# Shaping a Minibinder for a Bacterial Heme-Binding Protein

A phenylalanine sits on a helix of our target, a bacterial heme-binding protein, with other hydrophobic side chains, arginines and polar loops nearby. We follow a 66-residue minibinder at this site, one mutation at a time. All structures and outcomes here are computed, not measured.

Target sequence: MIKFFKLTTALGLVFSVGTLQAQEIDDFVISSEAAVKAKTRDEISLDTARKIANHCLLAAADRGFGTSIFILSPSGHVVYALRADGQTPIATETALLKAKTALFMRGSTHAQMNLVAKNPARDTRLRPLQSEFDLFWNSGGLPILVDNVLIGAIGAGGMPASAEWSDEICVHNAMTEVLGEQPPLAPFLQ

Starting binder: FDFSGVKSEEDQENLRIFLNYVQILRHERRRQARLNGEDADSEAAGALIDEDMRKLERLYELLFGR

In silico complex, binder last:
Amino acid sequence: MIKFFKLTTALGLVFSVGTLQAQEIDDFVISSEAAVKAKTRDEISLDTARKIANHCLLAAADRGFGTSIFILSPSGHVVYALRADGQTPIATETALLKAKTALFMRGSTHAQMNLVAKNPARDTRLRPLQSEFDLFWNSGGLPILVDNVLIGAIGAGGMPASAEWSDEICVHNAMTEVLGEQPPLAPFLQ
Amino acid sequence: FDFSGVKSEEDQENLRIFLNYVQILRHERRRQARLNGEDADSEAAGALIDEDMRKLERLYELLFGR
């Protein structure tokens, strides 16, 4: 009895530590069964995408805003999209472009916007990249990384841009709730 | 990726962008390989096609070009 209890506890602790890392990513990606059917691996699951999008949708609504959200696979295929009632076409279209941009950069679209703002010559030089690769240097897009594995990207549109609330803060908070702790956001330029 | 040998921060960022796009394209090639019943983990599964190479050539031009 005591021997079995101690062994179970030790296995539980080791299982928790090592399994938490592997189990955490497995909790957010498509199942092995679905991966065979979809012929892909390490892609954000529909269920995870829906949870993130819904969290941001509800958080935005609590603040009196609608939102449009796109979540993409690592190859750029749409996994999930939503458009709150009354969201403009521009807010919805730019949400998709922000998600594509976050995927393309493997980084925050806000961080890219800041870098471009500090280097106008680079902005001018890279302007064709935006149109030719469907990119948009605006806040609200984040890569979706778990254990440094890129499982997708998310973009949101339709909320104001401030240090207190923004498209980016909405999706970052939603990712924190669903996936756990996220890297700090890029600062708002003064 | 390790860019410590690249001289400028702009060139490091450009290389990061380029290599990340290569990974996006290779992910799609592996996805297609799985659809065809092939070994997606093999070196051949991630091989880029002519369409990918044209996109990469254009990206290289924009990032590093004259």

That phenylalanine is F104. The binder's first helix runs past it, from target R122 to the loops around S75 and T40, while its second helix meets target P128, L129, E132 and F133. Each step mutates the baseline, the best design so far.

## 1. What does L59F do in the second helix?

L59F is expected to enhance affinity. The binder's leucine rests against target F104 and F133, and phenylalanine keeps both while also reaching L129. The larger ring probably fills this hydrophobic patch better. L59F joins the baseline.

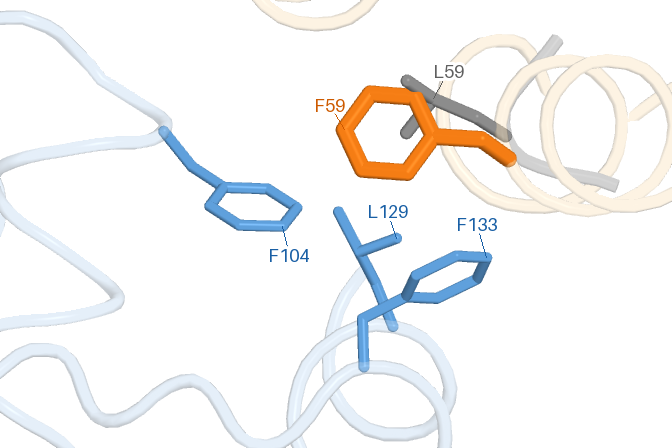
L59F beside target F104, L129 and F133, with the old side chain gray, the new one orange and target residues blue. The close-ups each come from a single predicted structure, whose polar contacts are dashed; the discussion ignores those that don't recur across predictions.

## 2. How does I24T play out in the first helix?

I24T is predicted to destabilize the complex severely. The isoleucine lies against target S75, L103 and F104, whereas with threonine the binder cannot be placed reliably. A hydroxyl may be costly to bury here, though there are no new contacts to check. I24 stays.

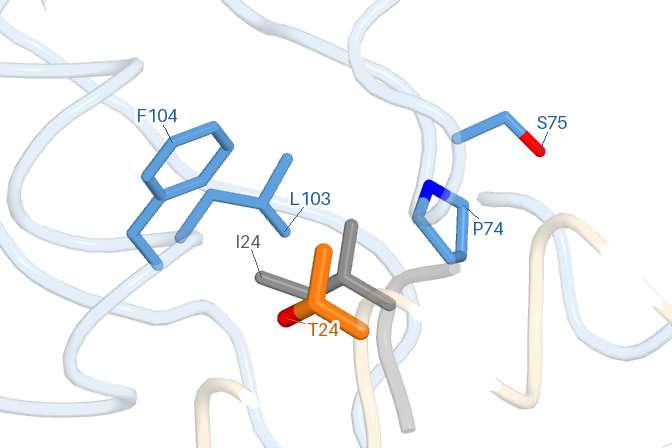
I24T with target P74, S75, L103 and F104.

## 3. What about a branched side chain, F59I?

A large drop in affinity is expected from F59I. Isoleucine still touches target F104 and F133 but, like the original leucine, misses L129. This suggests that the ring's reach matters beyond hydrophobicity alone, and the baseline keeps F59.

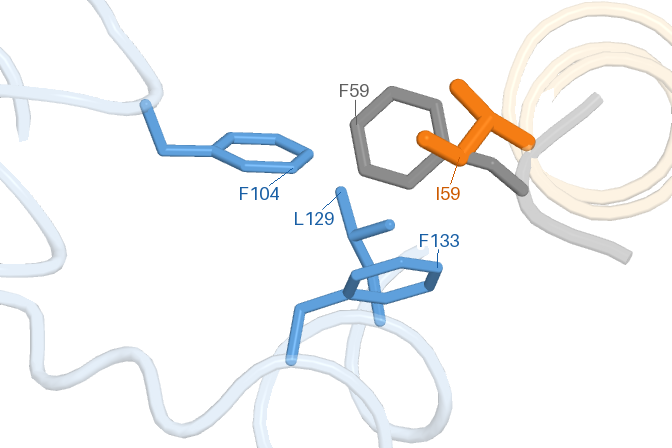
F59I among target F104, L129 and F133.

## 4. What happens when R31N shortens a side chain?

R31N is predicted to destabilize the complex greatly and is dropped. From the first helix, arginine contacts target T40 and hydrogen-bonds to H77. Asparagine only grazes target A38, K39 and H77, and binder E28 loses a hydrogen bond to target S75, so the disturbance seems to spread.

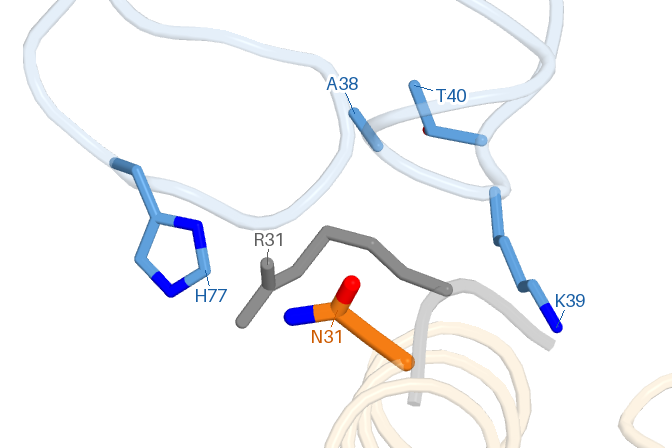
R31N near target A38, K39, T40 and H77.

## 5. How does E10L, which removes a charge, fare?

E10L is expected to reduce affinity sharply. Early in the first helix, the glutamate forms salt bridges with target R122 and R125. Leucine instead leans on target L115 and N119, apparently a poor trade for charge pairing. E10 remains.

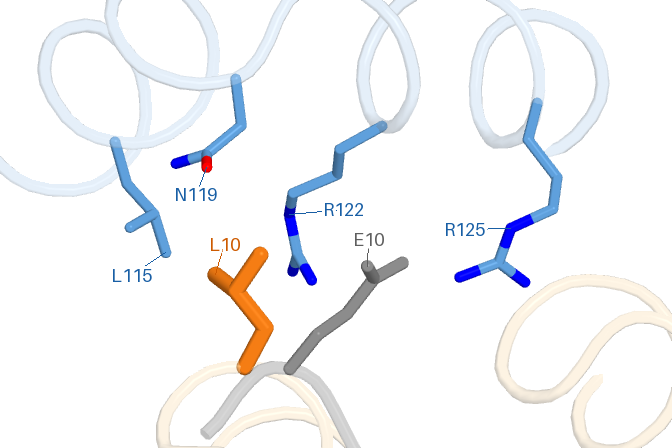
E10L with target L115, N119, R122 and R125.

## 6. What does L63Y bring to the end of the second helix?

With L63Y, the predicted complex is far less stable, so leucine stays. The leucine's backbone hydrogen-bonds to target R125. Tyrosine bonds to the backbone of target R125 and L129 and touches L126 too, but binder I24 and E28 lose contacts with target S75. Those distant losses may outweigh the local gains.

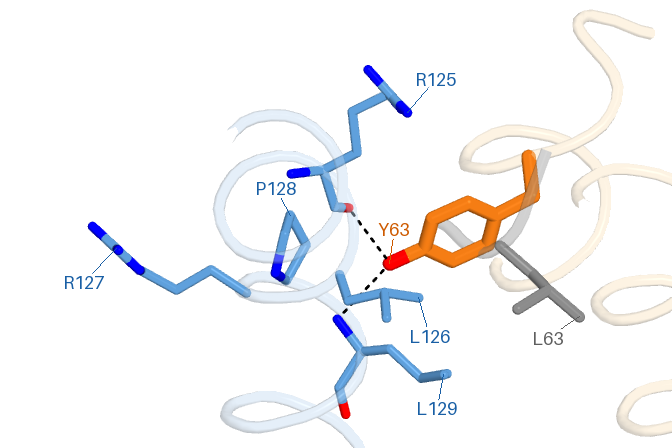
L63Y alongside target residues R125 through L129.

## 7. What follows from adding a charge with Y60K?

Y60K is predicted to stabilize the complex. Neither residue at this second-helix position contacts the target steadily, so direct contacts do not explain the gain. Elsewhere, binder R34 gains hydrogen bonds to target T40 and the K39 backbone, while binder R31 and L35 lose packing on that loop. The baseline becomes L59F/Y60K.

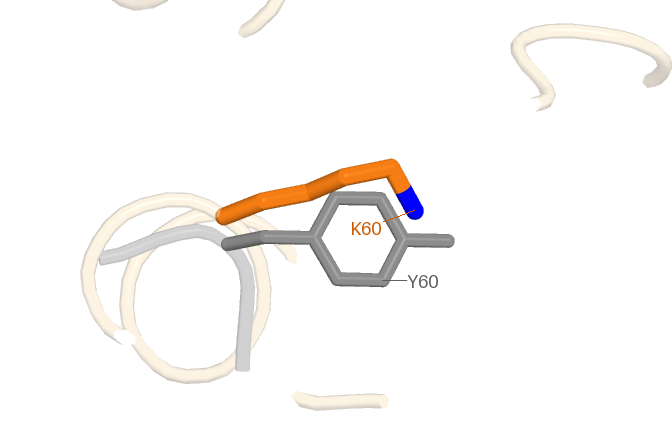
Y60K, with no target residue close enough to draw.

## 8. How does an aromatic ring do in R31F?

R31F is expected to reduce affinity greatly. In this baseline, the arginine merely brushes target E43 and H77. Phenylalanine settles against target K39 and H77, but binder I24 and E28 lose contacts with target S75. As with asparagine, the cost may lie in unsettling the neighbors. R31 is retained.

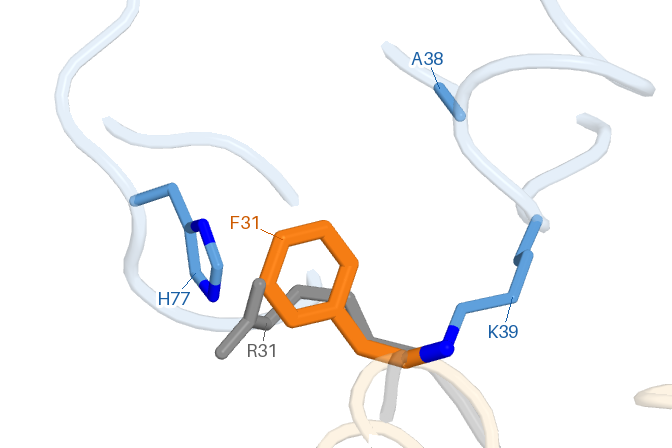
R31F near target A38, K39 and H77, with the old binder overlaid on the new pose.

## 9. What is the effect of N36R?

N36R leaves predicted affinity about the same. Late in the first helix, neither asparagine nor arginine makes lasting contact with the target, so the added charge presumably finds no partner. The mutation is not carried forward.

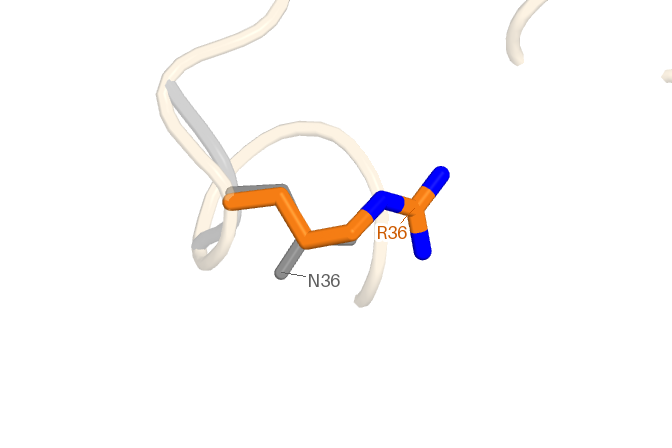
N36R, with no target residue in drawing range.

## 10. What happens when H27A trims the first helix's histidine?

H27A is predicted to destabilize the complex. The histidine hydrogen-bonds to target S75 and the D42 backbone while resting against E43 and P74. Alanine touches target R41 and S75, but its methyl group cannot make those bonds, which likely explains the loss. H27 stays.

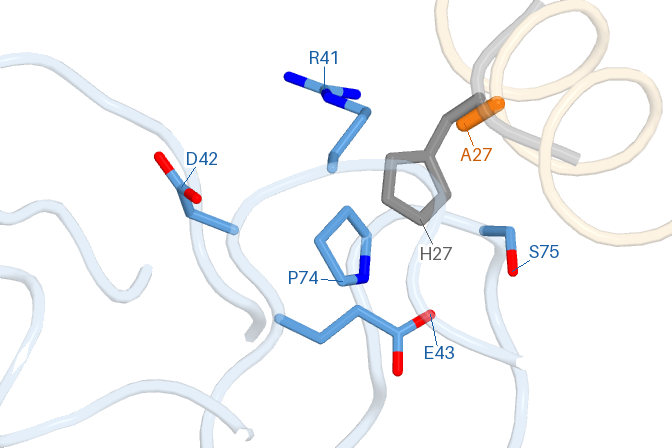
H27A with target R41, D42, E43, P74 and S75.

## 11. How does the middle of the first helix respond to N20Y?

Affinity is expected to fall steeply with N20Y, which is discarded. The asparagine hydrogen-bonds to the backbone of target L103 and F104, a job suited to a short amide. The tyrosine variant has no dependable binding arrangement, perhaps because its ring cannot fit so near the target's main chain.

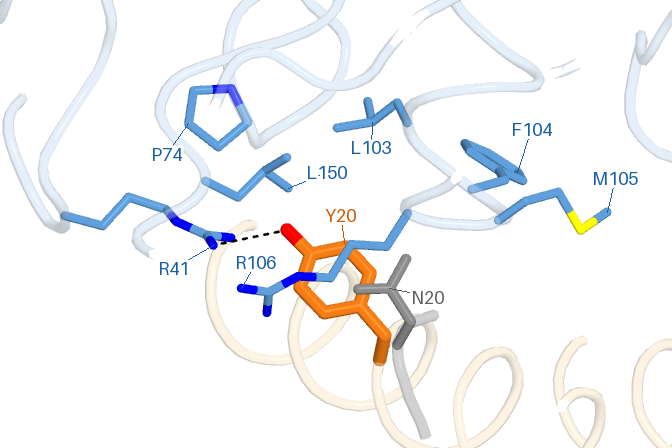
N20Y amid target residues including L103, F104, M105 and R106.

## 12. What does A40P do in a binder loop?

Predicted stability is essentially unchanged by A40P. Neither alanine nor the more rigid proline engages the target consistently. A salt bridge appears between binder R34 and target D42 without evident benefit, and the baseline stands.

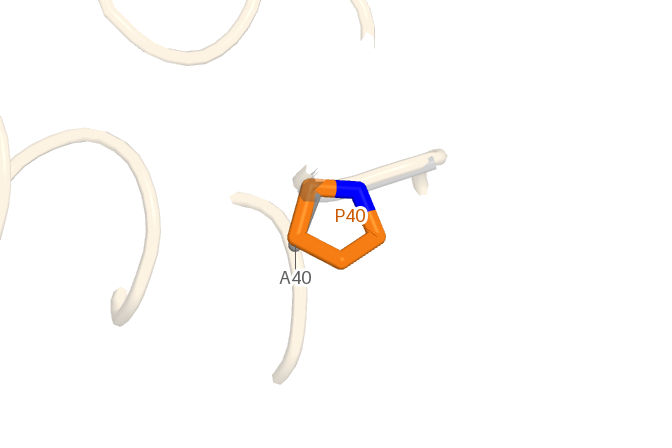
A40P, with no target residue near enough to show.

## 13. What comes of turning an amide into an acid with N14D?

N14D is expected to reduce affinity. This first-helix asparagine hydrogen-bonds to target R122. Aspartate forms salt bridges with target R122 and R125, but binder E10 loses its own bridges to them. The acids seem to compete for the same partners, and N14 is kept.

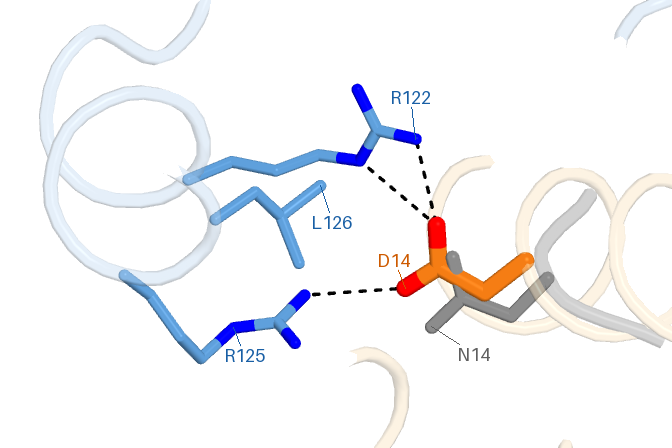
N14D beside target R122, R125 and L126.

## 14. How does added bulk behave in I24W?

I24W is predicted to destabilize the complex strongly. Of isoleucine's target partners, S75, L103 and F104, tryptophan retains only F104. Binder H27 and E28 also lose hydrogen bonding to target S75, as though the large ring pushes the helix off that loop. The baseline holds.

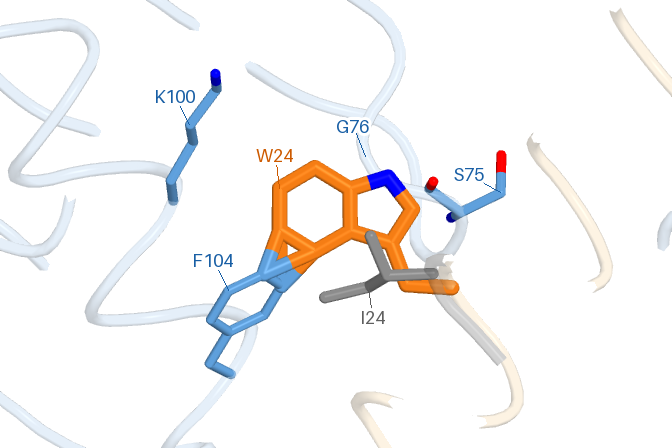
I24W with target S75, G76, K100 and F104, the old binder superimposed on the new pose.

## 15. And a smaller hydrocarbon, I24V?

I24V is expected to leave affinity much as it is. Valine preserves the contacts with target S75, L103 and F104, although binder F59 slips off target F104. Since valine and threonine are similar in shape, polarity is the likely problem with I24T. The baseline keeps isoleucine.

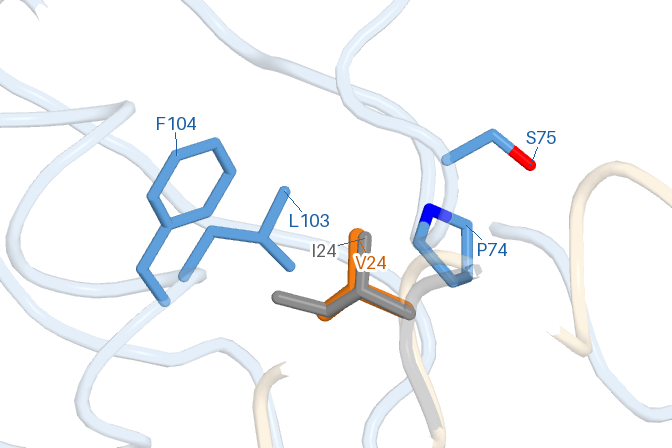
I24V against target P74, S75, L103 and F104.

## 16. What does L62W change on the second helix?

L62W brings a large predicted loss of stability and is set aside. Leucine nestles among target P128, L129, E132 and F133. Tryptophan gives up F133 and gains a backbone hydrogen bond to target R125. The binder shifts, perhaps to make room, and its I24 separates from target S75 and L103.

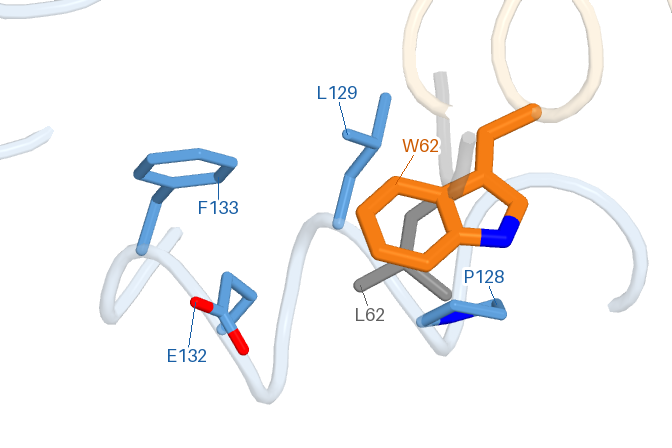
L62W among target P128, L129, E132 and F133.

## What does this target want from a binder?

The best design is L59F/Y60K, which is predicted to form a far more stable complex than the starting binder.

Final sequence: FDFSGVKSEEDQENLRIFLNYVQILRHERRRQARLNGEDADSEAAGALIDEDMRKLERFKELLFGR

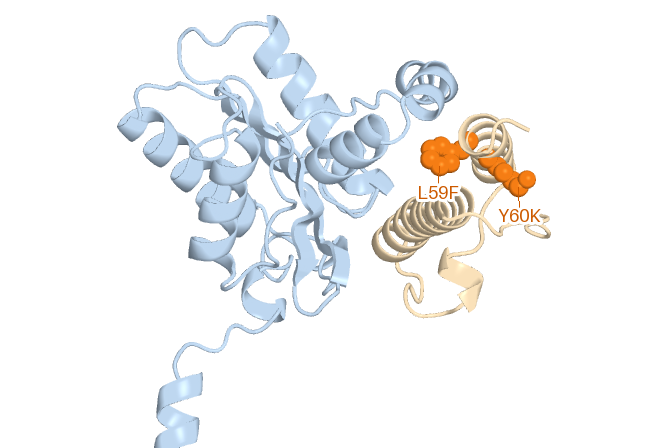
The final complex, with the target pale blue, the binder pale orange and the side chains changed by L59F/Y60K as orange spheres.

The predictions favor well-sized hydrophobic side chains around target F104, L129 and F133: phenylalanine at binder position 59, isoleucine or valine at 24, and leucine at 62 and 63. They also favor lysine over tyrosine at 60, for reasons that remain unclear.

Among the binder's polar positions, they favor acidic E10 and neutral N14 facing the target's arginines, a compact amide at 20 for the target's backbone, and histidine at 27 beside target S75. Arginine is the best residue tried at 31. Binder E28 and R34 also supply hydrogen bonds, though neither is mutated here.

The predictions argue against polarity at binder position 24, a second acid at 14, and large rings at 20, 24, 31, 62 or 63. Several unfavorable mutations add contacts locally while losing others at target S75, so judge each change across the whole interface.